Researcher: The binder, a nanobody, covers a largely helical surface with an adjoining loop, where charged and hydrophobic side chains lie together. The target is a ribbon-helix-helix domain-containing protein from Alphaproteobacteria.

Its sequence is: MLQKRSVNISGHATSISLEEEFWDQLKTIAKNKRLGLNDLIAEVDESRVGNLSSELRVFVLKDVLARL

The starting nanobody is: EVQLVESGGGLVQAGGSLRLSCAASGFTFSRYNFGWYRQAPGKQRVVVASITSPGNTNYANSVKGRFTISRDNAKNTVYLQMNSLKPEDTAVYYCARISVWSPSGADSWGQGTQVTVSS

The two are predicted to dock like this:
């Protein structure tokens, strides 16, 4: 189920829509990397070249694949 | 050339304190997040503390309340204040530039500094 959340990134509120499974993985990845969720999202946003929601899905996919 | 150089390790008795320093060069220090990792003999290298560019910190549960990470952007230096040291804290400590896209969590590492805590 798609969930829209407002996230404060570098002082700016940004609206992000992701499926709940991706939100859960982002929280897990942030904990494993010892970063706050917003700090993790901000770093992904800093390197993105397109839509933030799409980049976050790709980021989650790559992290999950590296753990297999 | 990105360089991270740790210092301040040594031998200390349990209950003691050490302060580690990490001098950074070759990049715009203030734009990056940093972490302190440690690797005990025969174990994986693990992150124990992180600090973001705006100064947000995060700690592993095993060091919360005892370790404090900080940064000085004017000196291009990251610190780890380690208090109430335990023999379990014995490890090589590495300074790292955090990269969330890297599987290890970092794209640059220092050489490491040994911390040995005697009982």

How should I read the comparisons?

Modeller: All structures and outcomes here are computed predictions, and real binding may differ. Each candidate is made from the incumbent, the best design so far, and compared with it. Numbering runs sequentially along each chain, without an antibody scheme.

Researcher: In the binder's CDR2, T52 rests against target D39. What does T52V do?

Modeller: It is predicted to be harmful, so the starting design stays. The candidate has no reliable placement on the target. Valine is about threonine's size but has a methyl in place of the hydroxyl, which suggests that a polar group suits the spot beside the aspartate.

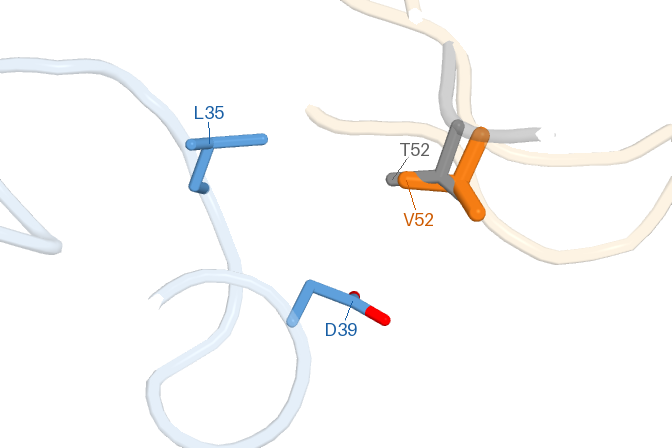
Binder mutation T52V is shown with the old side chain in gray, the new one in orange, and target L35 and D39 in blue. Dashes in these pictures mark polar contacts in a single prediction; the text follows the consensus of the predictions, so the two can differ.

Researcher: And T52S, at that same contact with target D39?

Modeller: That is predicted to be harmless, with no gain to displace the incumbent. Serine still lies against D39 and also hydrogen bonds to it, while binder P103 loses its contact with target A66. Threonine's methyl appears dispensable.

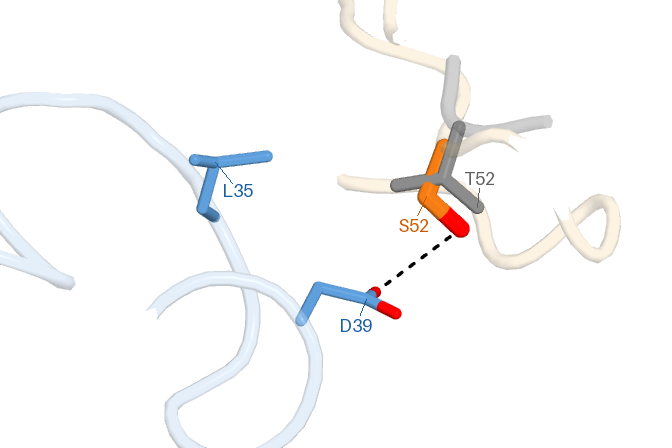
Binder mutation T52S is shown beside target L35 and D39.

Researcher: Binder G105, in CDR3, only grazes target K33. What about G105D?

Modeller: This candidate is expected to be a much weaker binder, and glycine stays. An aspartate near a lysine might look attractive, but no dependable complex emerges. The loop may need glycine's small size or its freedom to adopt unusual backbone angles.

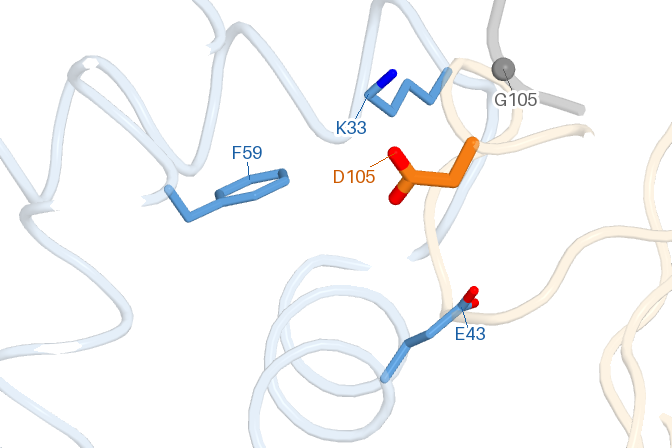
Binder mutation G105D is laid onto the earlier design's pose, with target K33, E43 and F59.

Researcher: Take N58E and S99Y together. Binder N58, in CDR2, leans on target R34, and binder S99, in CDR3, just brushes target E43.

Modeller: The pair is predicted to be very harmful and is dropped. Where this candidate would sit is uncertain. Tyrosine could crowd the loop, or glutamate could fit poorly despite the nearby arginine, but their effects cannot be separated.

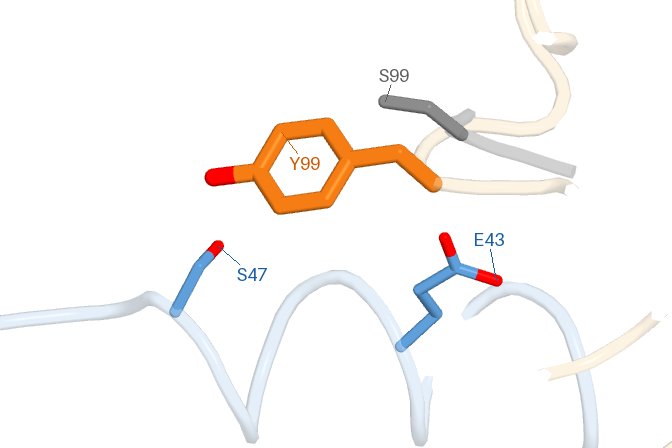
Binder mutation S99Y is laid onto the earlier design's pose, with target E43 and S47.

Researcher: Binder S50, in CDR2, hydrogen bonds to the backbone of target R34. How does S50V fare?

Modeller: It is predicted to bind better and becomes the incumbent. Valine gives up the hydrogen bond and packs against target R34 and L35, while binder I98 loses its packing against that leucine. Covering the leucine and the arginine's hydrocarbon stem probably repays more than the polar bond does.

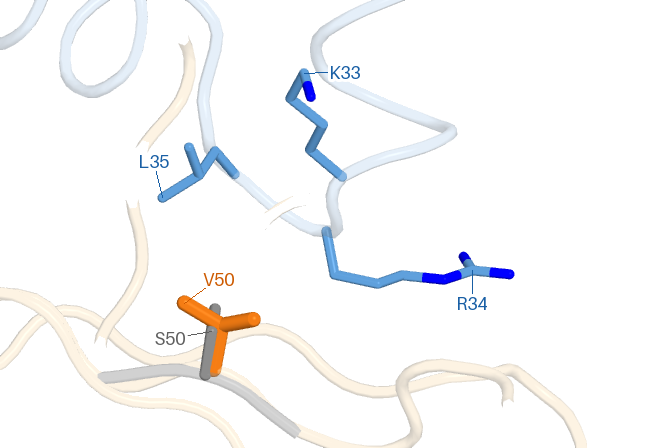
Binder mutation S50V is shown with target K33, R34 and L35.

Researcher: What happens with N58L alone, where the binder's asparagine lies against target R34?

Modeller: Predicted binding is far worse, so N58 remains. There is no trustworthy arrangement from which to read new contacts. Asparagine's compact polar amide may suit this site in a way that the bulkier, oily leucine cannot.

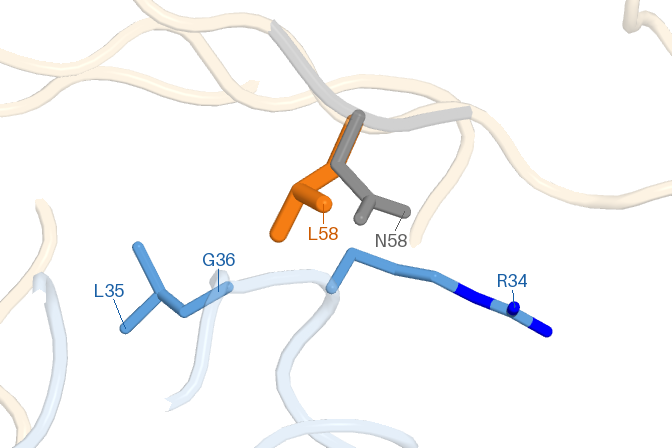
Binder mutation N58L is laid onto the earlier design's pose, with target R34, L35 and G36.

Researcher: Suppose T52S comes with S102K. Binder T52 touches target D39, and the backbone of binder S102, in CDR3, hydrogen bonds to target K33.

Modeller: Together they are predicted to be helpful, and both enter the incumbent. Binder S52 packs against target D39 and hydrogen bonds to it, K102 keeps the backbone bond, and binder R31 gains a salt bridge to target E46. The earlier neutral result for T52S hints that lysine contributes, but that comparison lacks V50, so neither mutation can take sole credit.

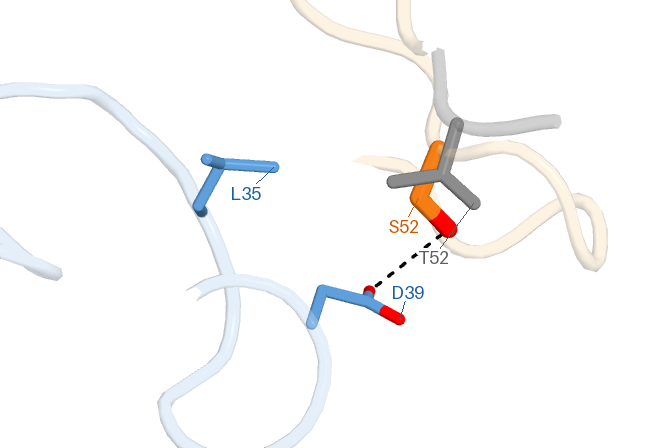
Binder mutation T52S is shown near target L35 and D39.

Researcher: With binder S52 now touching and hydrogen bonding to target D39, what does S52G do?

Modeller: A much weaker binder is expected, and serine is kept. The prediction cannot place this candidate with confidence. Glycine removes the hydroxyl and may loosen CDR2. Since serine and threonine are both tolerated and valine is disfavored, the hydroxyl looks like the useful feature.

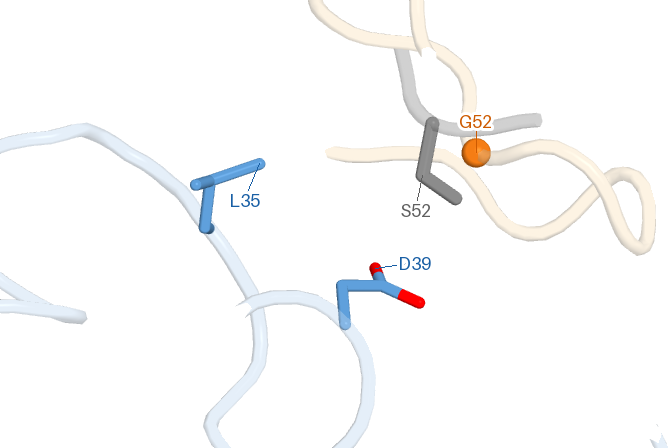
Binder mutation S52G is shown with target L35 and D39.

Researcher: Binder V100, in CDR3, sits among target K33, L40, E43 and F59, with backbone hydrogen bonds to K33 and E43. What about V100N?

Modeller: It is predicted to bind far worse, so valine stays. No convincing bound arrangement appears. Asparagine could in principle make the same backbone bonds, so the likely trouble is burying a polar amide against leucine and phenylalanine, which offer it little in exchange for lost water.

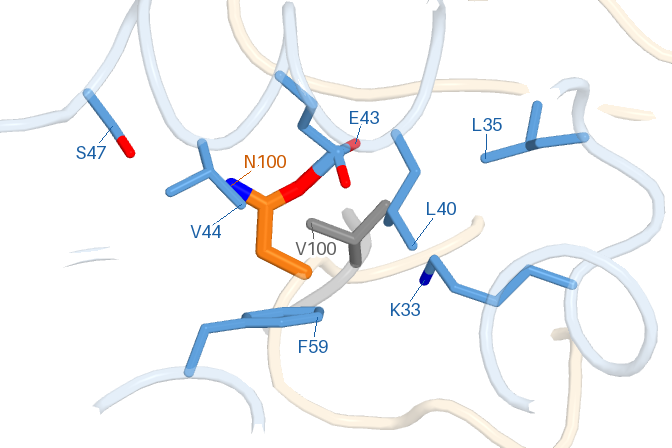
Binder mutation V100N is shown among target K33, L35, L40, E43, V44, S47 and F59.

Researcher: Binder I98, also in CDR3, now makes only glancing contact with target L35 and E43. How does I98V compare?

Modeller: The mutation is predicted to be harmless, though the incumbent keeps isoleucine. Valine skims the same residues, and binder N58 picks up contact with target L35. The extra carbon of isoleucine seems to add little.

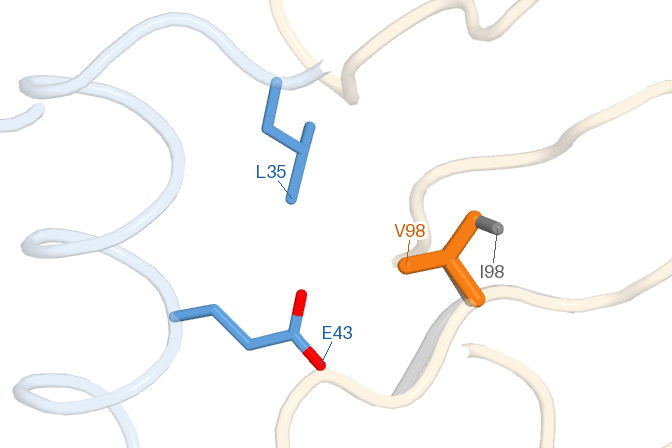
Binder mutation I98V is shown beside target L35 and E43.

Researcher: And V50S, replacing the binder valine that covers target R34 and L35?

Modeller: That candidate is expected to be a weaker binder, so V50 holds. Serine recovers the hydrogen bond to the backbone of target R34 but surrenders the packing. The comparison agrees in both directions, supporting the idea that nonpolar contact is worth more here.

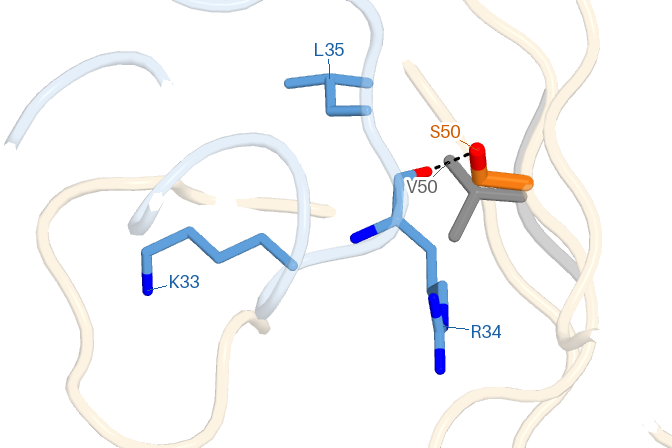
Binder mutation V50S is shown with target K33, R34 and L35.

Researcher: In CDR1, binder N33 hydrogen bonds to target E43. What comes of N33H?

Modeller: It is predicted to be very harmful and is not carried forward. Histidine still hydrogen bonds to target E43 and adds packing against target L35, so the contacts do not explain the result. Accommodating the larger ring may carry a cost.

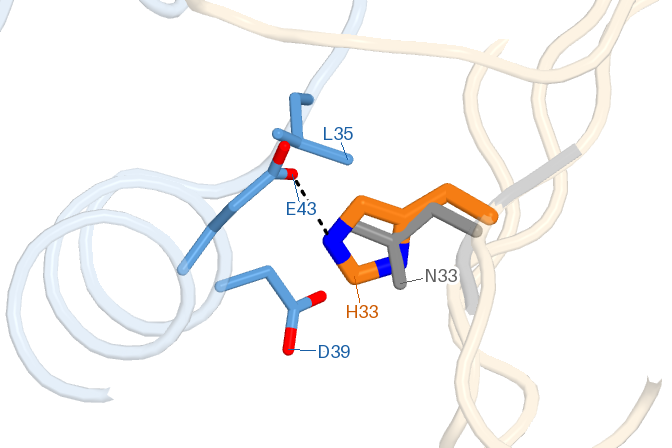
Binder mutation N33H is shown with target L35, D39 and E43.

Researcher: Consider R31E with G105E. Binder R31, in CDR1, has that salt bridge to target E46, while binder G105 scarcely reaches target K33.

Modeller: This combination is predicted to bind much worse, leaving the incumbent unchanged. Its position on the target is unresolved. Reversing the charge could repel target E46, and replacing glycine could disturb CDR3, as G105D suggests. Either or both may be responsible.

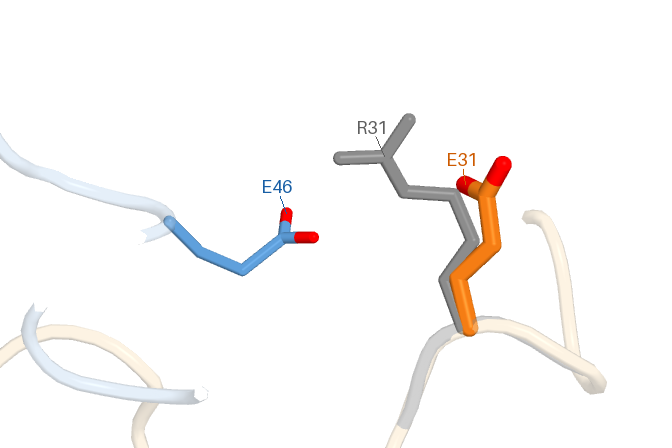
Binder mutation R31E is laid onto the earlier design's pose, with target E46.

Researcher: What about N33D with N56L? Binder N33 hydrogen bonds to target E43, and binder N56, in CDR2, does so to target D39.

Modeller: The expectation is a far weaker binder, and both asparagines stay. No credible docking results. Aspartate would replace a hydrogen bond donor with a negative charge facing glutamate, and leucine's side chain cannot hydrogen bond at all. Both are plausible causes, though neither is isolated.

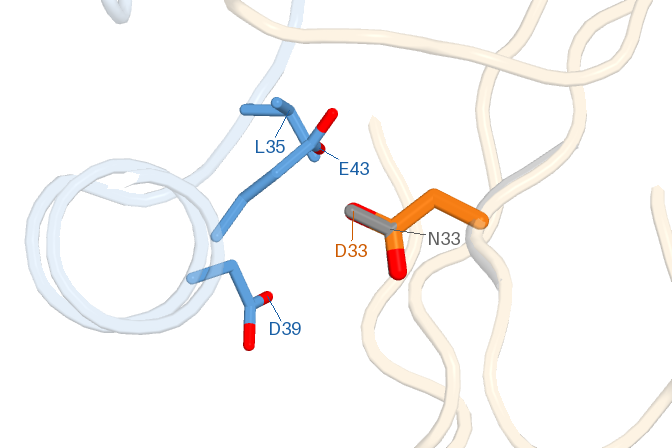
Binder mutation N33D is laid onto the earlier design's pose, with target L35, D39 and E43.

Researcher: S99T and G105T both alter the binder's CDR3, where S99 lightly touches target E43 and G105 lightly touches target K33. What is their joint effect?

Modeller: They are predicted to be strongly harmful, and neither is kept. The binding geometry is too uncertain to interpret. Threonine branches close to the backbone and may restrict the loop at either site. This fits a preference for glycine at 105 without clearing S99T.

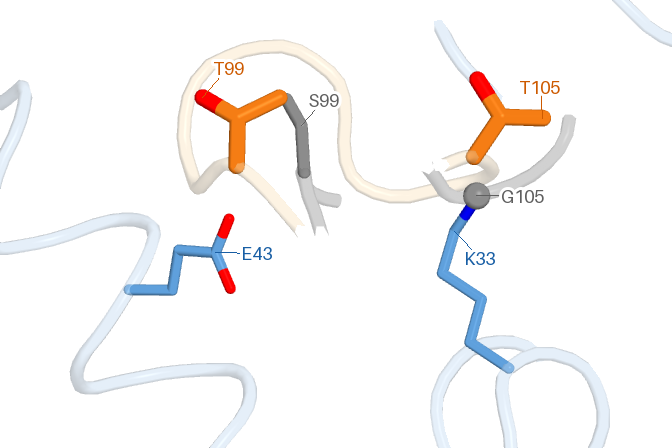
Binder mutations S99T and G105T are laid onto the earlier design's pose, with target K33 and E43.

Researcher: And S99N alone, at that faint contact with target E43?

Modeller: It is expected to be a stronger binder and takes over as the incumbent. Asparagine also only brushes E43, so the contacts offer no explanation. It might favor a useful CDR3 shape, but that is conjecture.

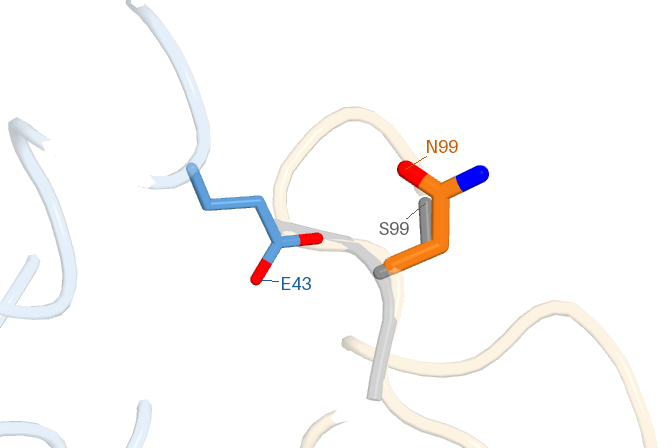
Binder mutation S99N is shown beside target E43.

Researcher: What does S52R do, given the binder serine's packing and hydrogen bond with target D39?

Modeller: It is predicted to bind far worse, so serine remains. The binder shifts, and arginine lies against target A42, E43 and E46, hydrogen bonding to the alanine's backbone and forming salt bridges with the glutamates. Binder N33 gains packing against target E43 and a hydrogen bond to target E46, and binder Q44 hydrogen bonds to target R34. However, binder V50 leaves target R34 and L35, and binder N56 loses its bond to target D39. The long side chain probably cannot fit the original arrangement, and the new contacts apparently fail to repay those losses.

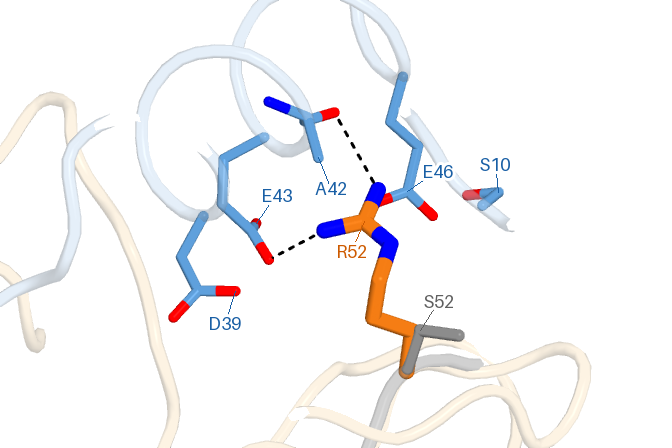
Binder mutation S52R is shown with the old binder laid onto the new pose, alongside target S10, D39, A42, E43 and E46.

Researcher: Which design ranks best overall?

Modeller: The one carrying S50V, T52S, S99N and S102K. It is predicted to bind far better than the start, and its interface is modelled with confidence.

Its sequence is: EVQLVESGGGLVQAGGSLRLSCAASGFTFSRYNFGWYRQAPGKQRVVVAVISSPGNTNYANSVKGRFTISRDNAKNTVYLQMNSLKPEDTAVYYCARINVWKPSGADSWGQGTQVTVSS

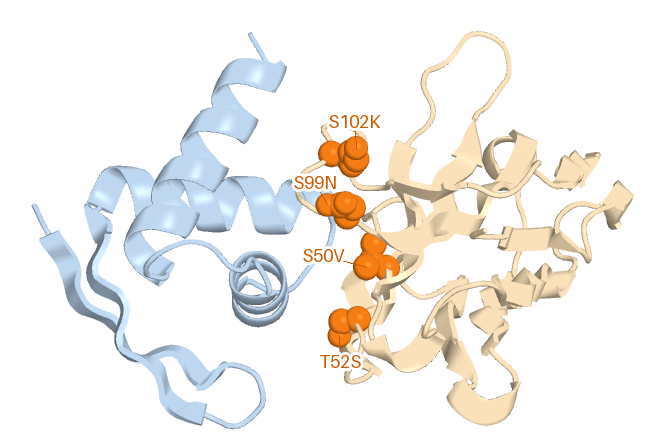
The whole final complex is shown with the target in pale blue, the binder in pale orange, and side chains that differ from the start as orange spheres.

Researcher: So what does this target want from a binder?

Modeller: The predictions favor compact hydrophobic side chains at binder positions 50 and 100, with valine covering target R34 and L35 at the first and reaching target L40 and F59 at the second. Binder V47 also meets target R34, W101 meets target F59 and K62, and P103 meets target A66, though no mutation tests those positions.

Facing the target's acids, they favor small, neutral hydrogen bond donors: binder N33 for target E43, and binder S52 and N56 for target D39, with threonine also acceptable at 52. Beside the target's loop, asparagine is preferred to leucine at binder position 58. In CDR3, they favor asparagine at 99 and glycine at 105, and accept isoleucine or valine at 98. Binder position 102 bonds to target K33 through its backbone, and lysine there is supported only as part of a pair.

The predictions argue against a polar side chain at binder position 100, a bulky one at 33 or 52, losing the hydroxyl at 52, and replacing G105. They also warn against adding a charge merely because the target has an opposite one nearby.